Our starting design is a 65-residue minibinder, two helices and a tail, set against a PID domain-containing protein from Caenorhabditis.

The target sequence: MSAVYLGVEEIGAEIQCKSSNRSLEEKLIEQIENQQLCGKIKRSSNDPKNEILIEISKFGLKIVHRKSSDVILRVPLLQLVVFTTFNDGYGKTNAIILESSEKRFKCHLVQFATDADASKMCKMVQGCFQEAEEARMLLDNTEPPSPSNPELFHK

The starting binder: SNAALLAELSQQLSEAIEEAIEVMERIEEQGDGSEELEEELEEIDEEIFFLSLEYMANSKYRVFQ

Binder helix 1 lays L13, I17 and I21 along a surface that includes target L24, V81 and F105. Helix 2 crosses V81 and reaches target F129, and the tail runs beside the target strand carrying T85 and N87. Everything we see here, structures and outcomes alike, is computed rather than measured. Each mutant is compared with the parent sequence, the best design so far.

## Mutant 1

As for L13E, E18K and I44V, the binder ends up with far worse predicted binding. No reliable pose emerges. Binder L13 sits against target L24 and V81, a greasy spot likely to resist a charge, and E18K swaps a salt bridge to target K27 for possible repulsion. Position 44 had no lasting contact. The parent stays.

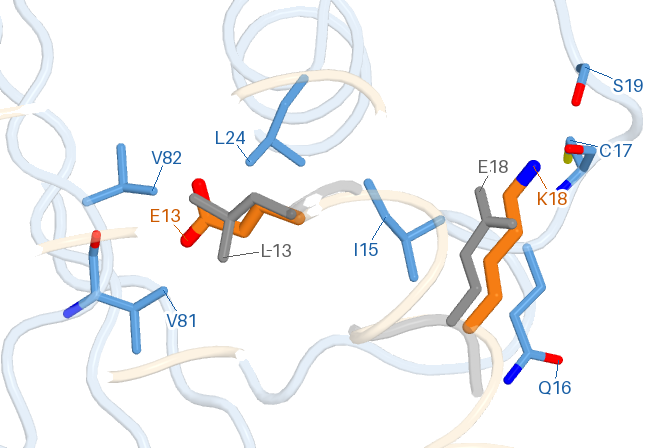
E18K and L13E near target Q16, L24 and V81, with old side chains gray, new ones orange and target residues blue. Throughout, dashed lines are the polar contacts of just the one model drawn; the discussion ignores those that don't recur across predictions.

## Mutant 2

Predicted binding after I21Y, L41D, Y61W and F64L: sharply reduced. The binder finds no convincing placement. Tyrosine may crowd the space I21 fills beside target G12 and F105, and aspartate removes a hydrophobic side chain from beside target K103. Both tail aromatics change too, so we cannot assign blame.

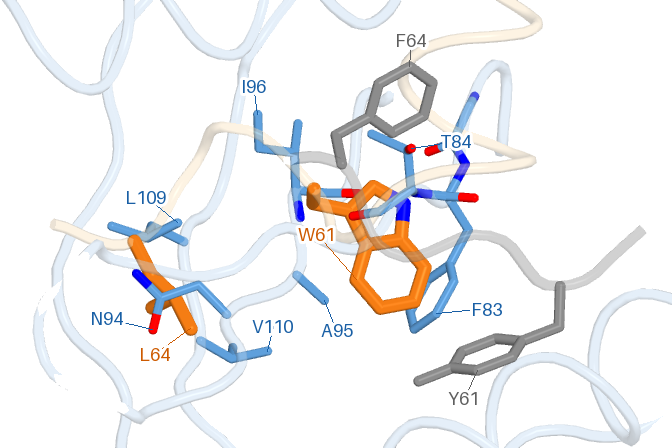
F64L and Y61W, with target F83, T84 and I96.

## Mutant 3

Next come L53I, S59K and F64Y. Predicted verdict: a gain. Binder K59 keeps the backbone hydrogen bond to target Q126, adding a salt bridge to E25 and a hydrogen bond to the F83 backbone. That may outweigh the losses: I53 no longer reaches target F129, Y64 has no stable partner, and binder E18 loses its salt bridge. All three changes go forward.

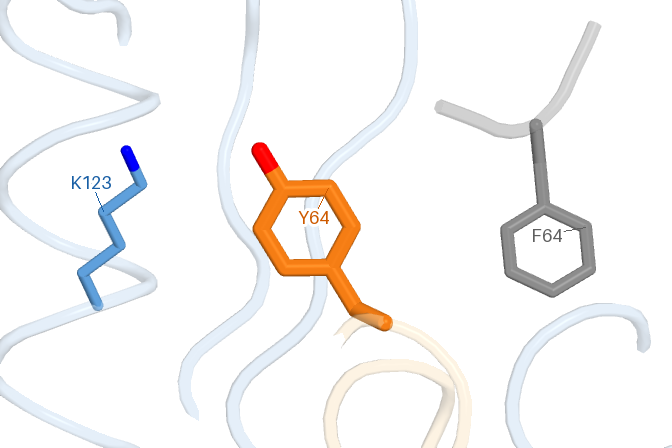
F64Y, with target K123.

## Mutant 4

Incorporating I21V and E28P is expected to cut affinity severely. No trustworthy pose remains. Valine shortens the binder side chain resting on target G12, A13 and F105. Proline removes a salt bridge to target R104 and, lacking a backbone NH, may distort helix 1. We keep the parent.

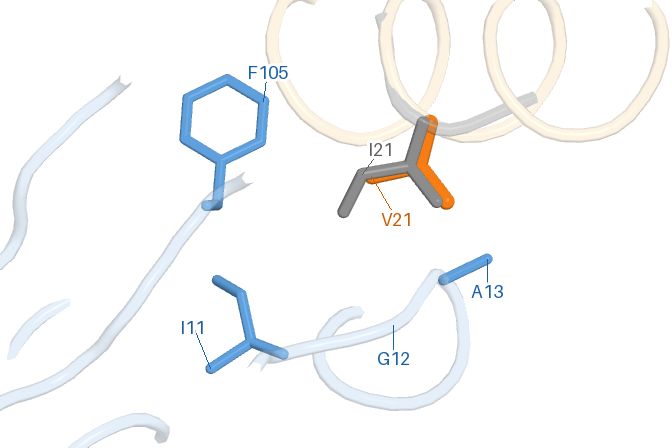
I21V, with target I11, G12, A13 and F105.

## Mutant 5

Due to L13E, E38N, K59A and R62Q together, the modelled interaction is badly undermined. Again the binder has no dependable position. Glutamate returns to the hydrophobic site at 13, while binder positions 38 and 59 give up the charges that paired with target K103 and E25. R62 had no regular partner.

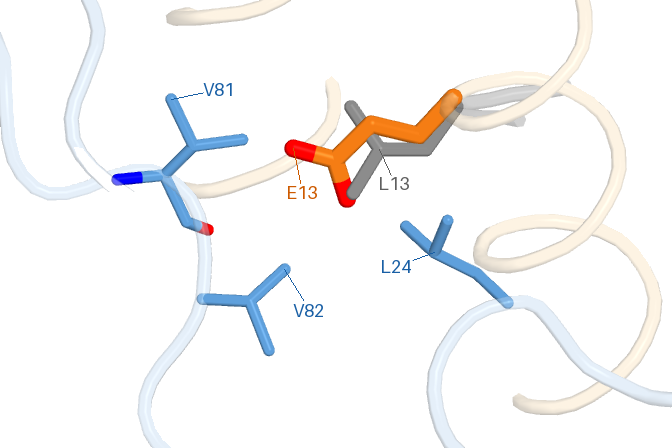
L13E, with target L24, V81 and V82.

## Mutant 6

As for E18A and Y64F, the binder is predicted to bind about as well as before. Alanine touches target Q16 just as glutamate did, suggesting the charge at 18 is dispensable here. Binder F64 settles on target A118, S119 and C122 without evident benefit. Neither change is kept.

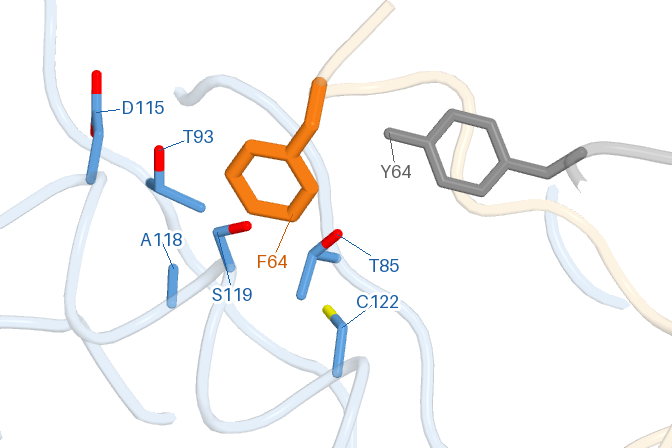
Y64F, with target A118, S119 and C122.

## Mutant 7

Computed binding after N58D and K59R: reduced. Binder R59 reproduces lysine's contacts. At 58, though, a hydrogen bond to target E133 gives way to two negative charges close together. That repulsion is the likelier cause, and the parent stands.

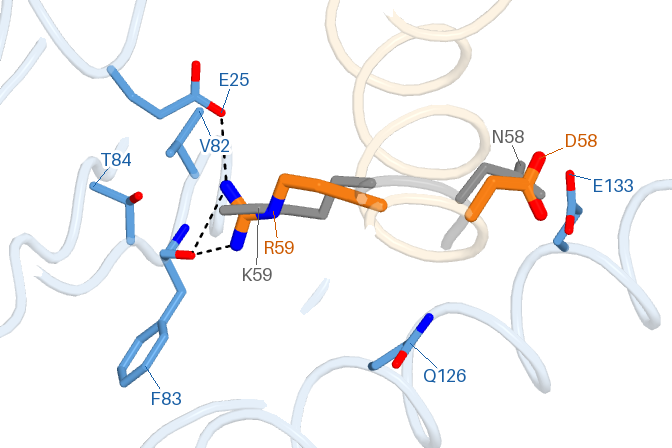
K59R and N58D, with target E25, F83, Q126 and E133.

## Mutant 8

Now E18N and E47V. Predicted verdict: a loss. Binder N18 still touches target Q16, and position 47 has no consistent contact either way. The contacts don't explain this result, though both new residues generally favor helices less than glutamate does.

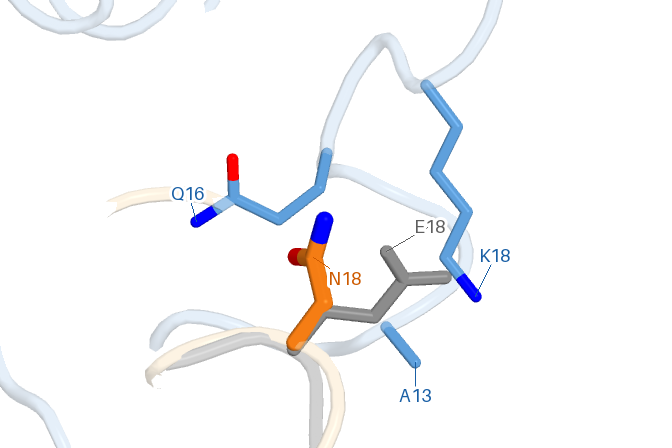
E18N, with target A13, Q16 and K18.

## Mutant 9

Incorporating S10N and V63T is predicted to boost affinity. Serine 10 only grazed the target; the longer asparagine rests on target S23 and hydrogen-bonds to E25 and the L24 backbone. Threonine 63, valine's shape with a hydroxyl, hydrogen-bonds to target T85 and lies against F86. Binder E18 also regains target K27. Either change could be responsible, and both enter the parent sequence.

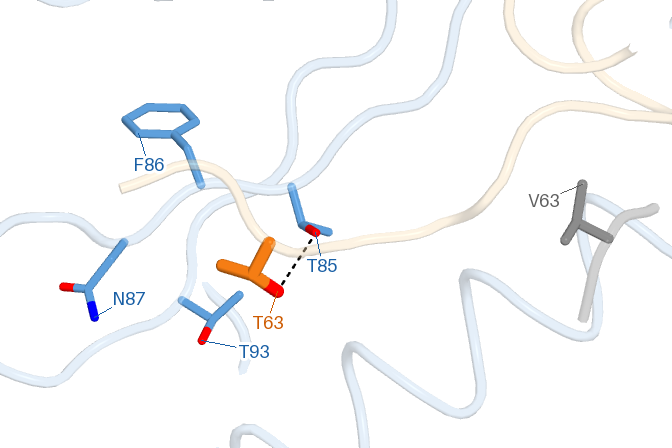
V63T, with target T85, F86 and N87.

## Mutant 10

Due to S14E, E18V, F50G and Y61N as a group, the predicted interaction is reinforced. The salt bridge to target K27 passes from binder position 18 to E14, while V18 nestles against target A13 and Q16. N61 stays on target C122 and adds a hydrogen bond to Q126, as does the binder's M56 backbone. These gains apparently outweigh G50 nearly losing target R136 and some lost packing along helix 1. We carry all four forward.

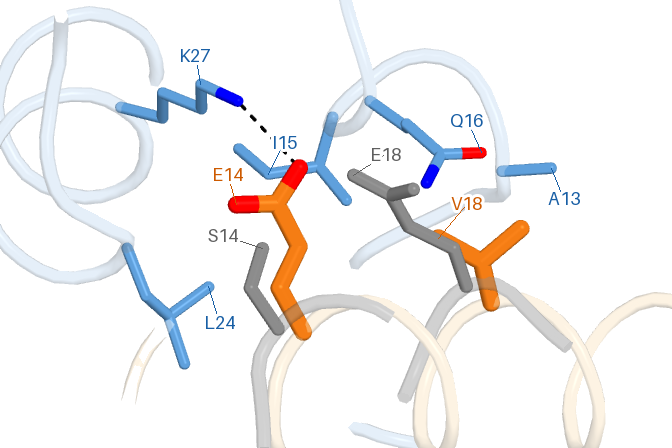
S14E and E18V, with target A13, Q16, L24 and K27.

## Mutant 11

As for L13A, T63G and Q65I, the binder ends up much worse in predicted binding. The pose shifts. Binder A13 touches target L78 instead of L24 and V81, G63 lets go of T85 and F86, and I65 loses a faint contact with N87. Binder S52, M56 and K59 also lose contacts. Trimming two anchors plausibly lets the binder slide, so the parent stays.

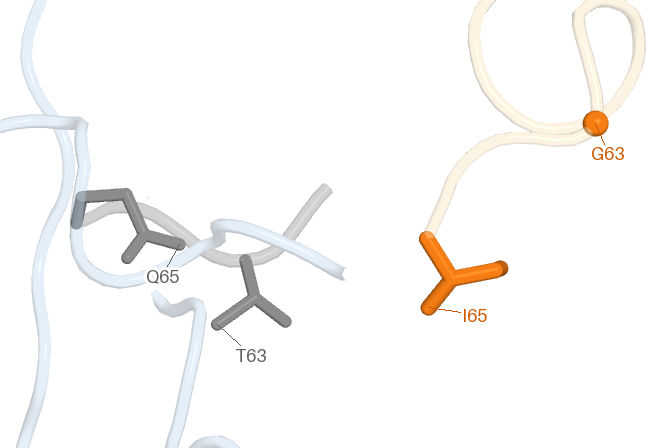
T63G and Q65I, with no target residue near enough to draw.

## Mutant 12

Predicted binding after E8S and Q65N: essentially unchanged. Binder position 8 has no lasting target contact. N65 gains a hydrogen bond to target N87, but a bond at the chain's tip may be worth little. Neither is adopted.

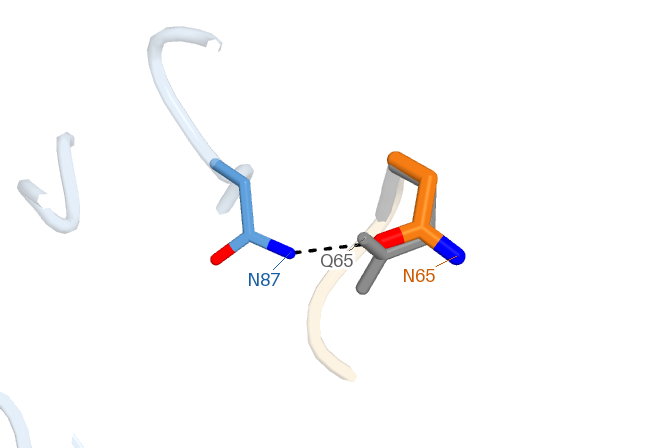
Q65N, with target N87.

## Mutant 13

Here we have E8S and Q30V. Predicted verdict: neutral. Neither binder position engages the target consistently, before or after, which fits the indifference. The parent stands.

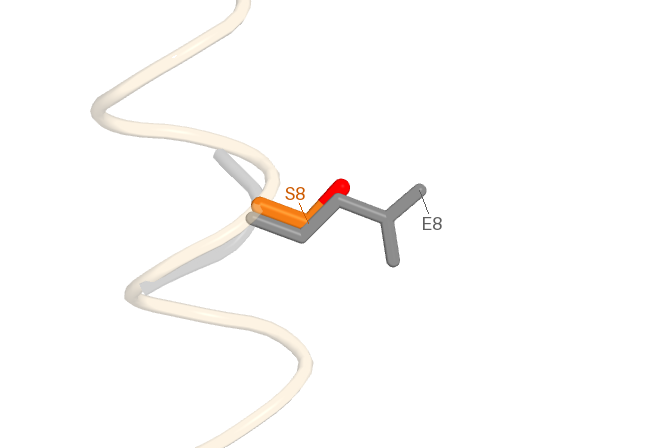
E8S, with no target residue near enough to draw.

## Mutant 14

Incorporating N10S, I53L, K59S and Y64F is expected to reduce affinity. All four restore starting residues. Binder S10 loses its hydrogen bonds, S59 keeps only the backbone bond to target Q126, and M56 loses target V82 and Q126. L53 actually touches more of the target. Y64, which in this parent lies on target E25, E26, I29 and F86, is matched by F64. The lost polar contacts seem the better explanation.

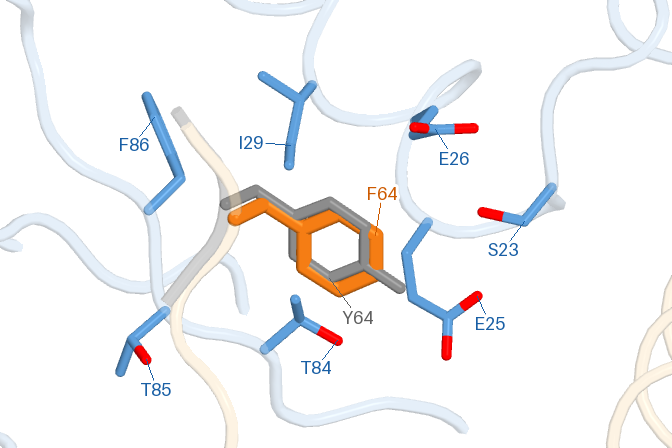
Y64F, with target E25, E26, I29 and F86.

## Mutant 15

Due to L13E, I21L, F49Y and M56Q combined, the computed interaction is heavily undermined. No credible pose is found. Besides the charge at 13 and a reshaped 21, the binder offers a polar amide where M56 met target V82, F83 and F129, and an extra hydroxyl near target L78. Several hydrophobic contacts are disturbed at once, so none can be singled out.

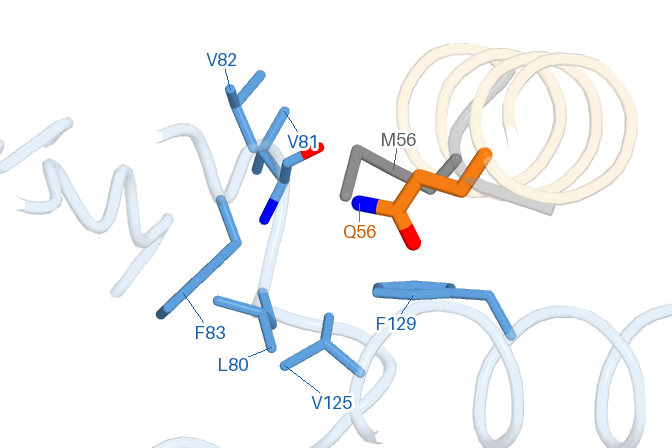
M56Q, with target V82, F83 and F129.

## Mutant 16

As for E15M, E22N, F49Q and K59E, predicted binding ends up about where it was. Binder positions 15 and 22 only brush the target, and Q49 still meets target L78. Surprisingly, E59 faces target E25 with a like charge, keeping just its backbone bond to Q126. The contacts don't explain this tolerance, but it warns us against treating the K59 salt bridge as essential. The parent stays.

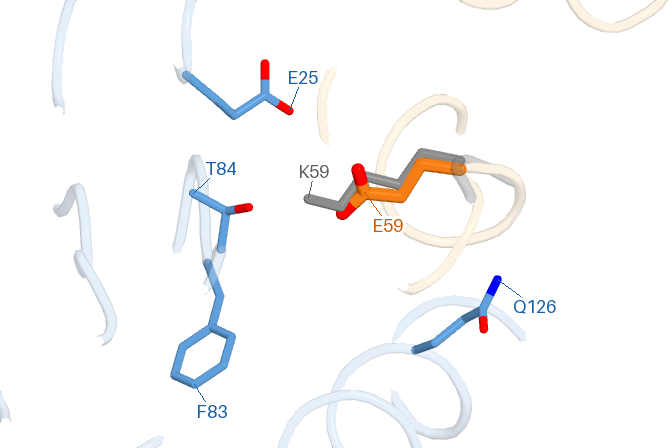
K59E, with target E25, F83 and Q126.

## What the target wants

The best design is mutant 10, carrying S10N, S14E, E18V, F50G, L53I, S59K, Y61N, V63T and F64Y. Its modelled interface is confident, and its predicted binding is far better than the start's.

Its sequence: SNAALLAELNQQLEEAIVEAIEVMERIEEQGDGSEELEEELEEIDEEIFGLSIEYMANKKNRTYQ

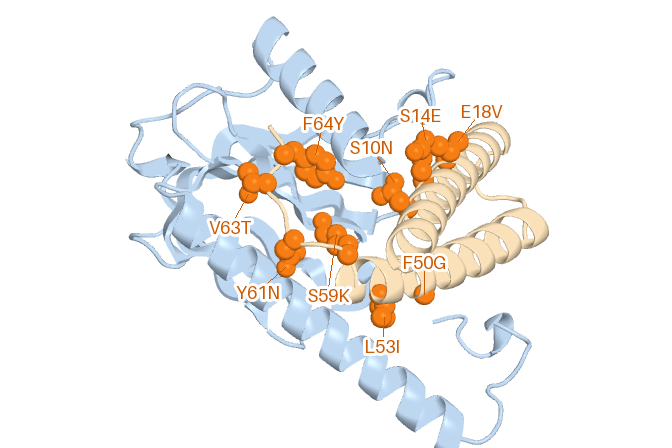
The whole final complex, target pale blue and binder pale orange, with side chains that differ from the start as orange spheres.

The predictions favor a hydrophobic center: binder L13 on target L24 and V81; I17, I21 and I48 around target F105; and M56 on target V82, F83 and F129. Every mutant altering 13 or 21 fares far worse, though always alongside other changes.

Around that center, they favor well-matched polar groups. Binder acids at 14, 28 and 38 meet target K27, R104 and K103. Asparagines at 10, 58 and 61 hydrogen-bond to target E25, E133 and Q126, while S52 bonds to the target backbone. In the tail, threonine suits 63 beside target T85, and either aromatic tried at 64, tyrosine or phenylalanine, fits against target I29 and F86. Lysine at 59 complements target E25 but appears negotiable, as do binder positions 8, 30 and 49.

What the predictions argue against is charging or shrinking binder L13, reshaping I21, putting proline in helix 1, stripping the side chain from 63, or placing an acid at 58 beside target E133.